# Side-chain requirements of a minibinder against an Actinomycetota N-acetyltransferase

A protein surface that mixes aromatic rings with charged groups poses a double problem: a binder must cover the rings without stranding polar atoms away from water and from hydrogen-bonding partners. The site examined here, on an N-acetyltransferase from Actinomycetota, was of this kind. All structures and outcomes below were computed, and none rested on a binding measurement.

The target sequence, possibly one domain of the enzyme, was: MQFVPDDFDPPLSLETDDFRLEPLGPEHNERDHGAWMSSIDHIHATPGFPDGNWPTAMSLERNLEDLEMHARHFVERIGFTYSVLDGDDVVGCVYIYPTKLDDHDADVSSWVTERRASLDAPLWQAVSAWIADVWPFASPRYDGR

The starting minibinder, of 74 residues, was: NLDAKLTEEDYEKLEKYLEENGFGEDAREFVEELKKAGRDSVRAVYGWLYWLYRMSGSSVSAKEIEEFIESLSQ

The two are predicted to dock like this:
């Protein structure tokens, strides 16, 4: 069983008045690295993030490897990651990946930077609606705000 | 080949990998649930495995996961 149907075209953007989403790739590396490196403890406290190793401080070079991987995953339909932007600034990230949980057909996770913490609930609301309206999941998991 | 279907041998390798890399006794149950859900392509198992480890406290890297996936028959 595939994560998304062969005829599903993953959206290339989500636009709101306050932010926009676009696929995460190598061109975001410096801004993405700066955003989450400034917010490590904040992201660990965000609903839906595990007490896992990431985020843990890493070099720009290591972050680039991760972003190249996320870009490959997007093209290969393995999982879908979006940078959250306000103007030129990276303010967050959204991840849409297969879940280990039988009750759910996708895991959705998101974070925003500590400085832009007020965007967390609006992002969650916008992404929740987007997943329901556009994505092919019947039972996504996306921990609430 | 991401569309390749896993053989029973591939699932046995996956169970062993999970057992040795943080999931111990839970590995068998995870593989049983993958089979039950019909996750039988290299693509489907790779995405699931990557995100499973991303969500865990394990130090297994994304590169190590890719290397394991490449070791499966295709």
């Amino acid at each position: 069983m595939q994560f998304v149907p062969d005829d599903f075209d993953p959206p290339l953007s989500l636009e709101t008045d306050d932010f926009r989403l676009e696929p995460l790739g190598p061109e975001h590396n410096e801004r993405d690295h700066g955003a989450w490196m400034s917010s490590i403890d904040h992201i660990h406290a965000t609903p839906g993030f595990p007490d896992g190793n990431w985020p843990t401080a890493m070099s720009l070079e290591r972050n680039l490897e991760d972003l190249e991987m996320h870009a490959r995953h997007f093209v290969e339909r393995i999982g879908f990651t979006y940078s959250v932007l306000d103007g030129d600034d990276v303010v967050g990230c959204v991840y849409i990946y297969p879940t280990k949980l039988d009750d759910h057909d996708a895991d959705v996770s998101s974070w925003v930077t500590e400085r832009r913490a007020s965007l967390d609930a609006p992002l969650w609301q916008a992404v929740s609606a987007w997943i329901a309206d556009v994505w092919p999941f019947a039972s996504p998991r996306y921990d609430g705000r | 080949n991401l569309d390749a279907k896993l053989t029973e041998e591939d699932y046995e390798k996956l169970e062993k990998y999970l057992e040795e890399n943080g999931f111990g006794e839970d590995a068998r149950e995870f593989v049983e649930e993958l089979k039950k859900a019909g996750r039988d392509s290299v693509r489907a198992v790779y995405g699931w495995l990557y995100w499973l480890y991303r969500m865990s406290g394990s130090s297994v890297s994304a590169k190590e996961i890719e290397e394991f996936i490449e070791s499966l028959s295709q």

Each mutant was made from the best design so far, and its mutations were carried forward only if it ranked better. Throughout, mutated residues belong to the binder and their contact partners to the target.

## Helix 3 and the aromatic centre

The first mutant was p.Tyr50Trp/p.Trp51His. Binder Tyr50 had rested against target Met69, His70, His73 and Tyr97, while Trp51 had contacted Tyr95 and Tyr97 and hydrogen-bonded to Asp107. The mutant ranked far worse. It could not be placed reliably on the target, so any explanation, such as a poor fit after one ring grew and its neighbour shrank, remained conjecture.

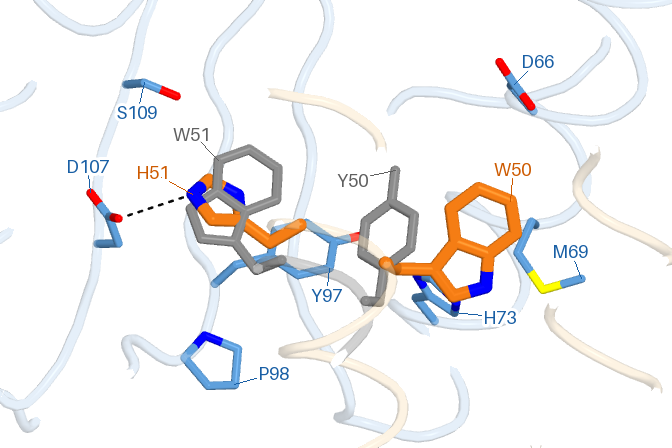
The p.Tyr50Trp/p.Trp51His mutations, with old side chains in gray, new ones in orange and target residues, including His73, Tyr97 and Asp107, in blue. Only one of the repeated predictions is pictured each time, with dashes for its possible hydrogen bonds; the description keeps to bonds found in a majority of the models.

In p.Ala44Trp/p.Tyr46Ala, the alanine had only grazed target Met1, whereas the tyrosine had lain against Ile78 and hydrogen-bonded to His73. This pair ranked better and was carried forward. Trp44 reached target Phe3 and Pro98, Ala46 kept the Ile78 contact, and binder Tyr50 gained a hydrogen bond to His70. The newly covered nonpolar surface may have outweighed the loss of the His73 bond and of a backbone bond between binder Gly38 and target Met1.

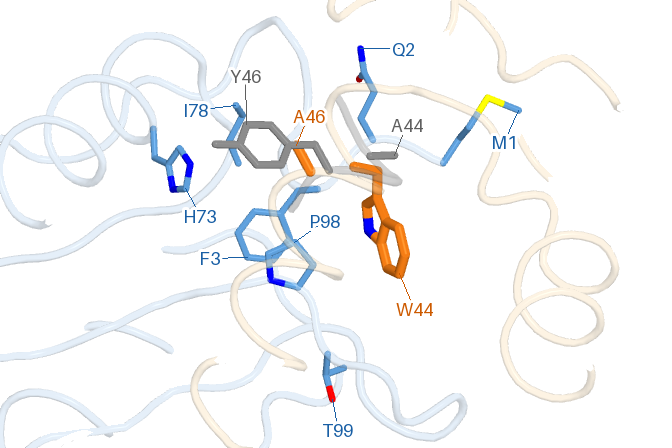
The p.Ala44Trp/p.Tyr46Ala mutations with target Phe3, His73, Ile78 and Pro98.

## Helix 4 and the target's helical face

Next came p.Ala62Ser/p.Glu66Asp, at residues that had touched target Met69 and formed a salt bridge with Arg72, respectively. Predicted to strengthen binding, these mutations joined the best design so far. Ser62 stayed against Met69 and added a hydrogen bond to target Asp66, while the binder's own Asp66 preserved the salt bridge. A small hydroxyl group plausibly suited the nearby carboxylate, although neither mutation was tested alone.

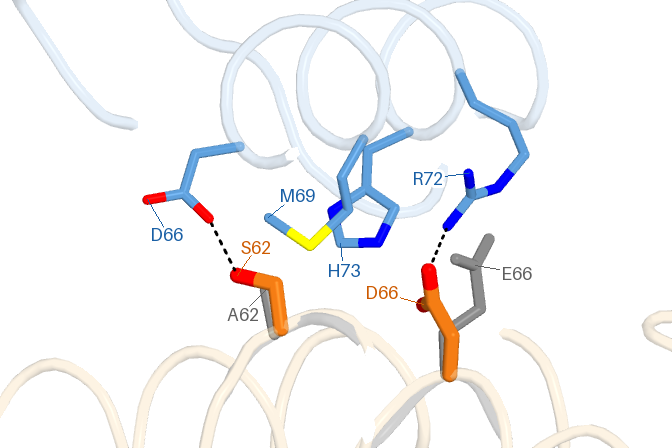
The p.Ala62Ser/p.Glu66Asp mutations with target Asp66, Met69 and Arg72.

## Side chains facing the target's strands

The mutant p.Ala37Lys/p.Trp51Tyr changed an alanine at the fringe of target Asp102 and the tryptophan spanning Tyr95, Tyr97, Asp107 and Ser109. It ranked worse. Lys37 remained peripheral, and Tyr51 hydrogen-bonded to Ser109 instead of Asp107 while losing Tyr95. A single ring probably covered this surface less well than the indole.

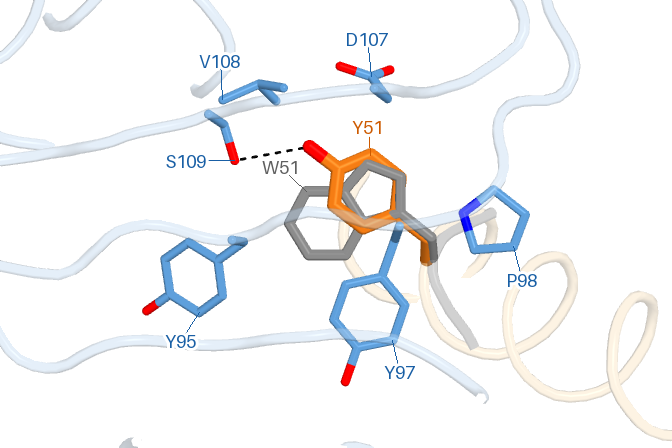
The p.Trp51Tyr mutation with target Tyr95, Tyr97, Asp107 and Ser109.

With p.Tyr50Trp/p.Trp51Tyr, the rings that had hydrogen-bonded to target His70 and Asp107 traded places. The exchange was predicted to weaken binding. Trp50 kept the old neighbours and picked up Tyr95, but both hydrogen bonds disappeared, suggesting that the placement of polar atoms mattered alongside aromatic bulk.

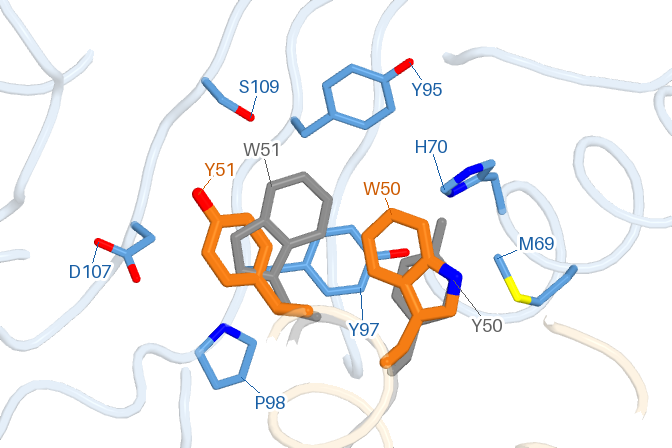
The p.Tyr50Trp/p.Trp51Tyr mutations with target His70, Tyr95, Tyr97 and Asp107.

The pair p.Trp51His/p.Leu52Phe replaced the same tryptophan and a leucine that had leaned on target Lys100. The result ranked far worse. His51 retained the Asp107 hydrogen bond but lost Tyr95 and Ser109, and Phe52 found no lasting partner. The bond apparently could not make up for the reduced packing.

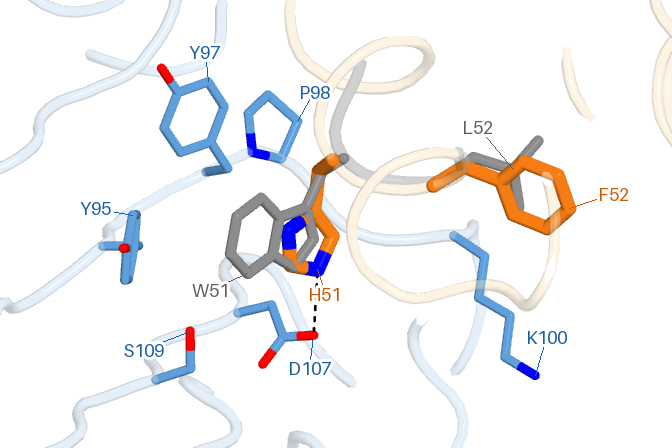
The p.Trp51His/p.Leu52Phe mutations with target Tyr95, Tyr97, Lys100 and Asp107.

## The loops and their neighbouring helices

Before p.Leu2Val/p.Ser62Glu, the leucine had contacted target Glu76 and Ile78, and the serine had bonded to target Asp66. These mutations were predicted to diminish binding greatly. Val2 made no stable contact, and Glu62 merely brushed Arg62. Valine may have been too short, and glutamate was probably unwelcome beside a target carboxylate.

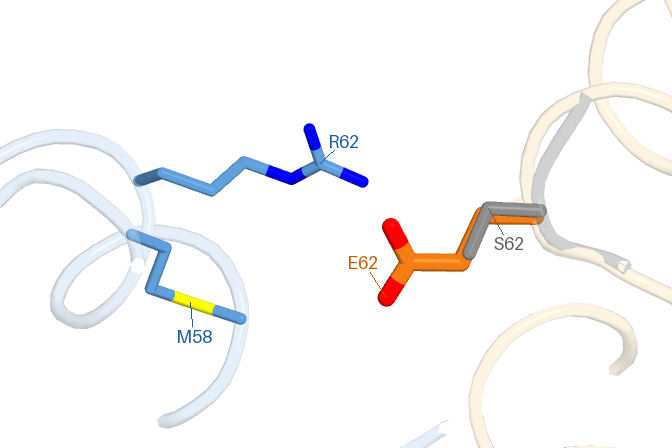
The p.Ser62Glu mutation with target Met58 and Arg62, the old binder superimposed on the new pose.

The mutations p.Ser56Asp/p.Ser58Thr both lay near target Asn53, which had shared a backbone hydrogen bond with Ser56 and scarcely met Ser58. The ranking was essentially unchanged. Asp56 formed a salt bridge with Lys100 in place of the backbone bond, and Thr58 stayed marginal. Gains and losses, here and along helix 3, seemed to cancel.

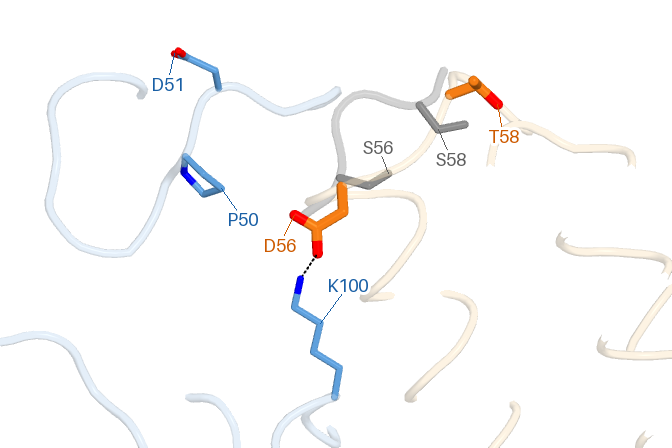
The p.Ser56Asp/p.Ser58Thr mutations with target Pro50, Asp51 and Lys100.

In p.Tyr50Phe/p.Met55Gln, the hydroxyl bonded to target His70 was removed, and a methionine lying on Gly48 became polar. This mutant ranked worse. Phe50 kept the ring's packing without the hydrogen bond, while Gln55 only skimmed Gly48, Asp51 and Gly52. Either loss could have been responsible.

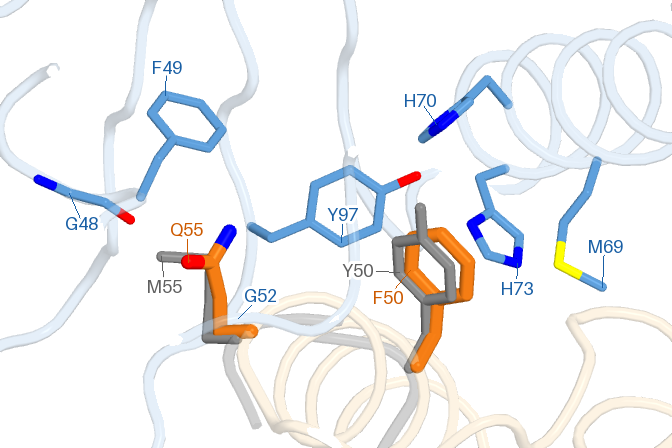
The p.Tyr50Phe/p.Met55Gln mutations with target Gly48, Met69, His70 and Tyr97.

The mutant p.Arg43Tyr/p.Gly57Asn altered an arginine hydrogen-bonded to the backbone of target Glu76 and a glycine loosely adjoining Asp51 and Asn53. Binding was predicted to weaken sharply, and no dependable complex emerged. Tyrosine may have been unable to reproduce arginine's flexible reach, or the loop may have needed glycine's backbone freedom.

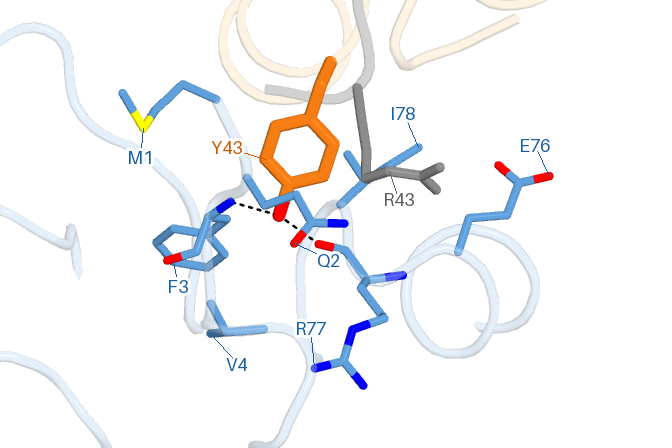
The p.Arg43Tyr mutation with target Phe3, Glu76, Arg77 and Ile78.

## The flanks of the aromatic centre

For p.Leu52Ile/p.Asp66Ala, the original contacts were the leucine's with target Lys100 and the aspartate's salt bridge with Arg72. The pair ranked far worse. Ile52 hardly reached Lys100, and Ala66 had only a glancing contact with Met69. Losing the charge pair and branching the side chain closer to the helix backbone could both have contributed.

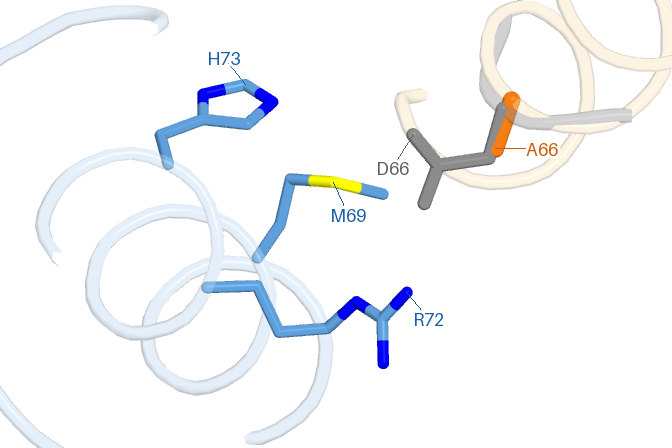
The binder's p.Asp66Ala mutation with target Met69, Arg72 and His73.

The mutations p.Trp44Tyr/p.Ala46Ser changed the ring covering target Phe3 and Pro98 and the small residue beside Ile78. Predicted binding stayed about the same. These contacts all survived, and binder Gly38 regained its backbone bond to Met1. Position 44 thus appeared to accept either aromatic residue, and position 46 either small one.

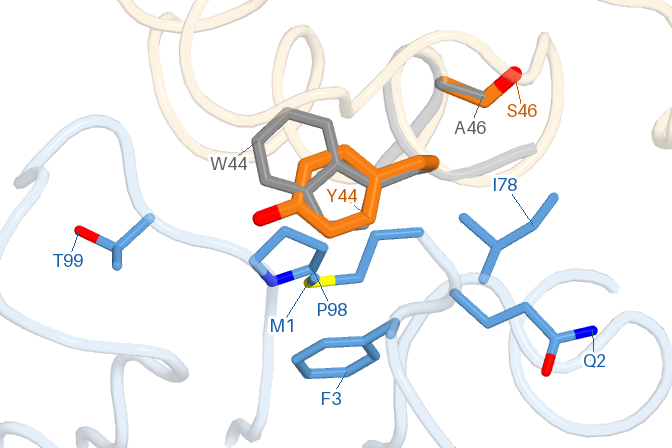
The p.Trp44Tyr/p.Ala46Ser mutations with target Phe3, Ile78 and Pro98.

In p.Ser59Asp/p.Asp66Thr, the serine had lightly touched target Asn53 and the aspartate had paired with Arg72. The mutant ranked roughly level with the best design so far. Asp59 remained at the margin, while Thr66 hydrogen-bonded to Arg72, suggesting that a neutral acceptor could stand in for the carboxylate, at least in this combination.

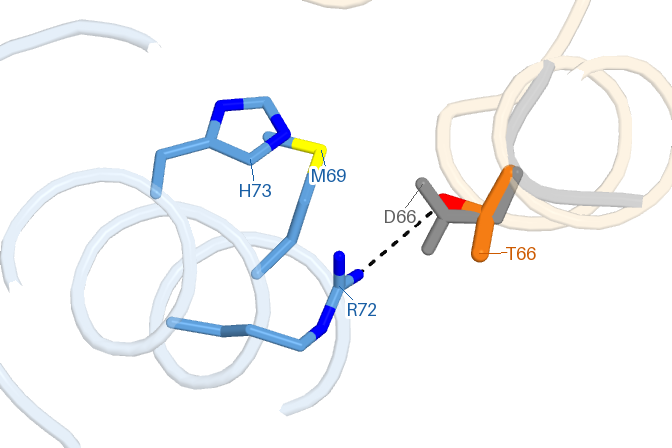
The binder's p.Asp66Thr mutation with target Met69, Arg72 and His73.

The pair p.Leu52Gly/p.Ser59Gly removed one side chain resting on target Lys100 and another at the edge of Asn53. It was predicted to diminish binding substantially. Neither glycine held a contact, and binder Arg54 left Tyr95 for a salt bridge with target Asp66. Glycine may have loosened helix 3 as well as removing packing.

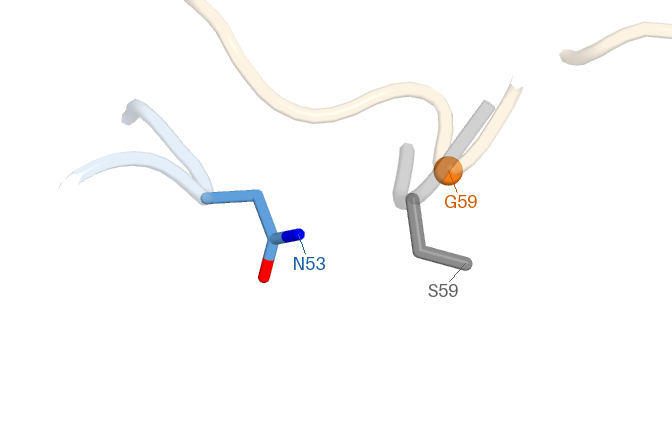
The p.Ser59Gly mutation with target Asn53.

## The central helix and its outlying contacts

With p.Leu2Lys/p.Trp51Lys, lysines replaced the leucine on target Glu76 and Ile78 and the tryptophan across the target's strands. The mutant ranked far worse and gave no trustworthy binding geometry. Although both positions had faced acidic residues, opposite charge was apparently no substitute for nonpolar shape.

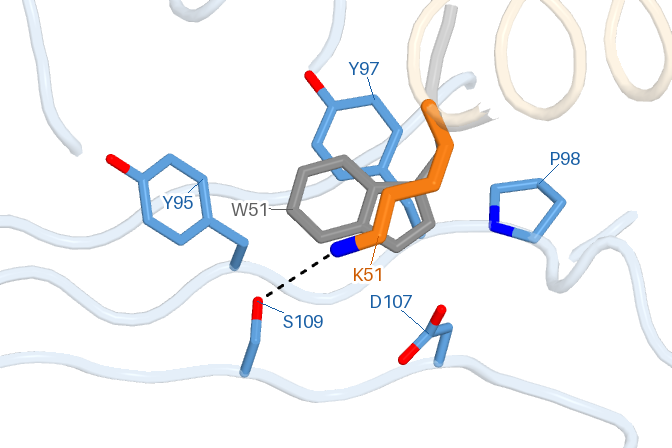
The p.Trp51Lys mutation with target Tyr95, Tyr97 and Asp107.

The mutant p.Gly47Lys/p.Arg54Leu changed a glycine just touching target Ile78, Tyr97 and Pro98, and an arginine that had lain against target Trp54 and hydrogen-bonded to Tyr95. A large weakening of binding was predicted. The binder's placement became uncertain, leaving no contacts to interpret. Lysine might have lacked room, and leucine's side chain could offer no hydrogen bond.

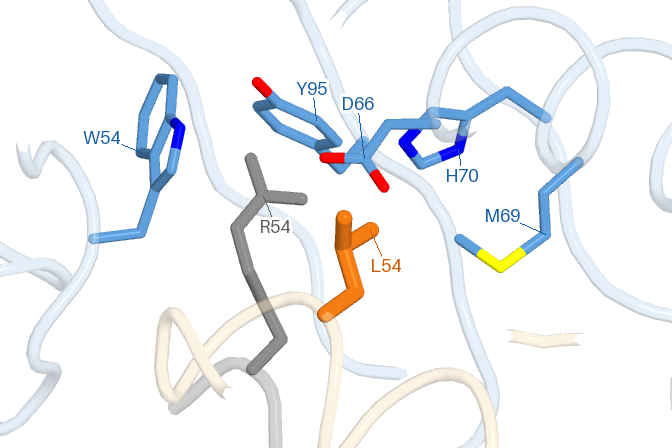
The p.Arg54Leu mutation with target Trp54, Met69 and Tyr95.

In p.Phe30Glu/p.Trp51Val, the outgoing rings had covered target Lys100 and the strand surface around Tyr97, respectively. This combination ranked worse. Glu30 formed a salt bridge with Lys100, but Val51 reached only Tyr97, and binder Arg54 lost Tyr95 while gaining backbone bonds to target Asn53 and Trp54. The new polar contacts perhaps partly offset the missing indole.

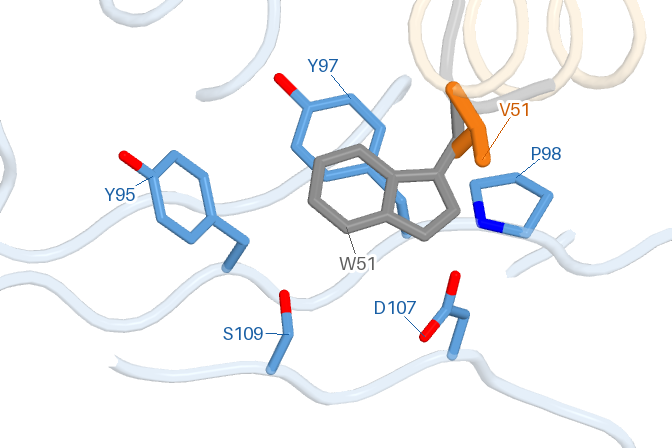
The p.Trp51Val mutation with target Tyr95, Tyr97, Asp107 and Ser109.

The mutations p.Leu2Met/p.Asp66Lys affected the contact with target Glu76 and Ile78 and the salt bridge to Arg72. Together they were predicted to weaken binding severely. No reliable arrangement of the complex was found. Repulsion between Lys66 and target Arg72 was a plausible cause, though a contribution from methionine could not be excluded.

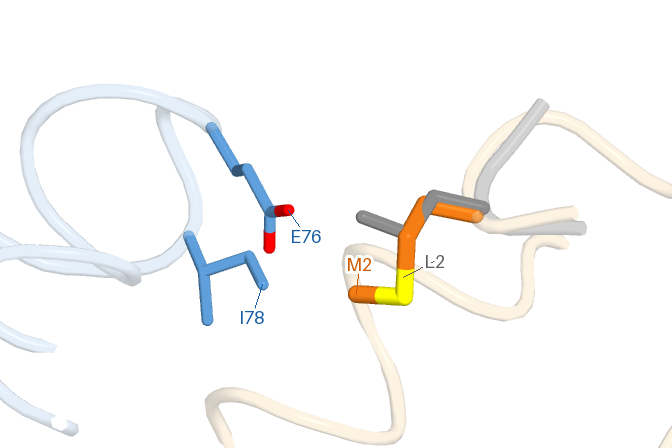
The p.Leu2Met mutation with target Glu76 and Ile78, the mutant superimposed on the earlier design's pose.

Before p.Arg54Ile/p.Ser62Lys, the arginine had engaged target Trp54 and Tyr95, and the serine target Asp66 and Met69. The mutant ranked far worse. Ile54 contacted only Met69, and Lys62 formed a salt bridge with target Asp66 but approached the positive Arg62. Binder Tyr50 also lost His70 and Tyr97, suggesting that the disturbance had spread into the centre.

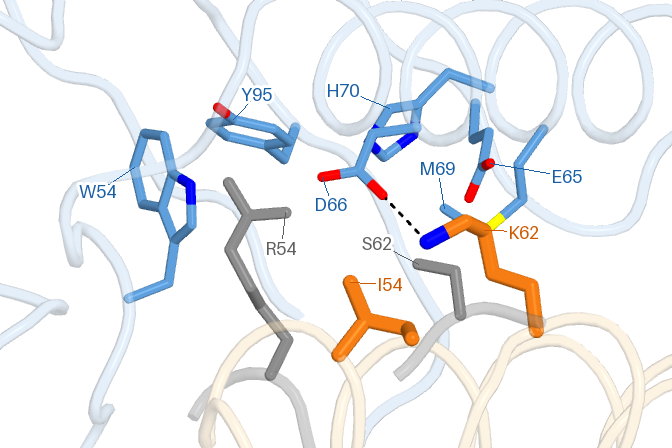
The p.Arg54Ile/p.Ser62Lys mutations with target Trp54, Asp66, Met69 and Tyr95.

## The interface as a whole

The best design overall carried p.Ala44Trp/p.Tyr46Ala/p.Ala62Ser/p.Glu66Asp. It ranked far better than the start, and its interface was predicted with confidence.

Its sequence was: NLDAKLTEEDYEKLEKYLEENGFGEDAREFVEELKKAGRDSVRWVAGWLYWLYRMSGSSVSSKEIDEFIESLSQ

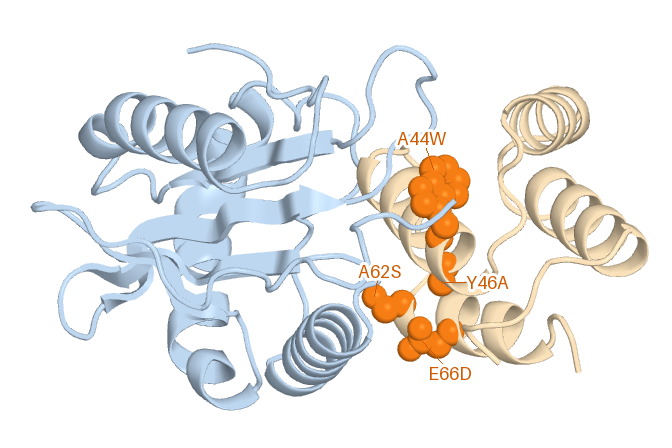
The final complex, with the target in pale blue, the binder in pale orange and side chains differing from the start as orange spheres.

Because mutations came in pairs, preferences at single positions remained inferences. The predictions favored an interface carried by binder helix 3, whose central residues combined broad packing with a hydrogen bond: Tyr50 to target His70, Trp51 to Asp107 and Arg54 to Tyr95. Around these, they favored tryptophan or tyrosine at binder position 44 over target Phe3 and Pro98, together with alanine or serine at 46, and leucine at 52 against target Lys100. Binder Leu2, Arg43, Gly47 and Met55 were best retained, on thinner evidence.

On helix 4, the predictions favored short polar side chains: serine at 62 facing target Asp66, and an acceptor such as aspartate or threonine at 66 facing target Arg72. The binder's loop serines at 56, 58 and 59 tolerated polar replacements without benefit. The predictions argued against smaller residues at 51, aliphatic ones at 54, replacement of Leu52, long charged side chains at 62, and alanine or lysine at 66. No mutant that gained a new salt bridge ranked better, so close packing with well-placed hydrogen bonds appeared the more promising route to this site.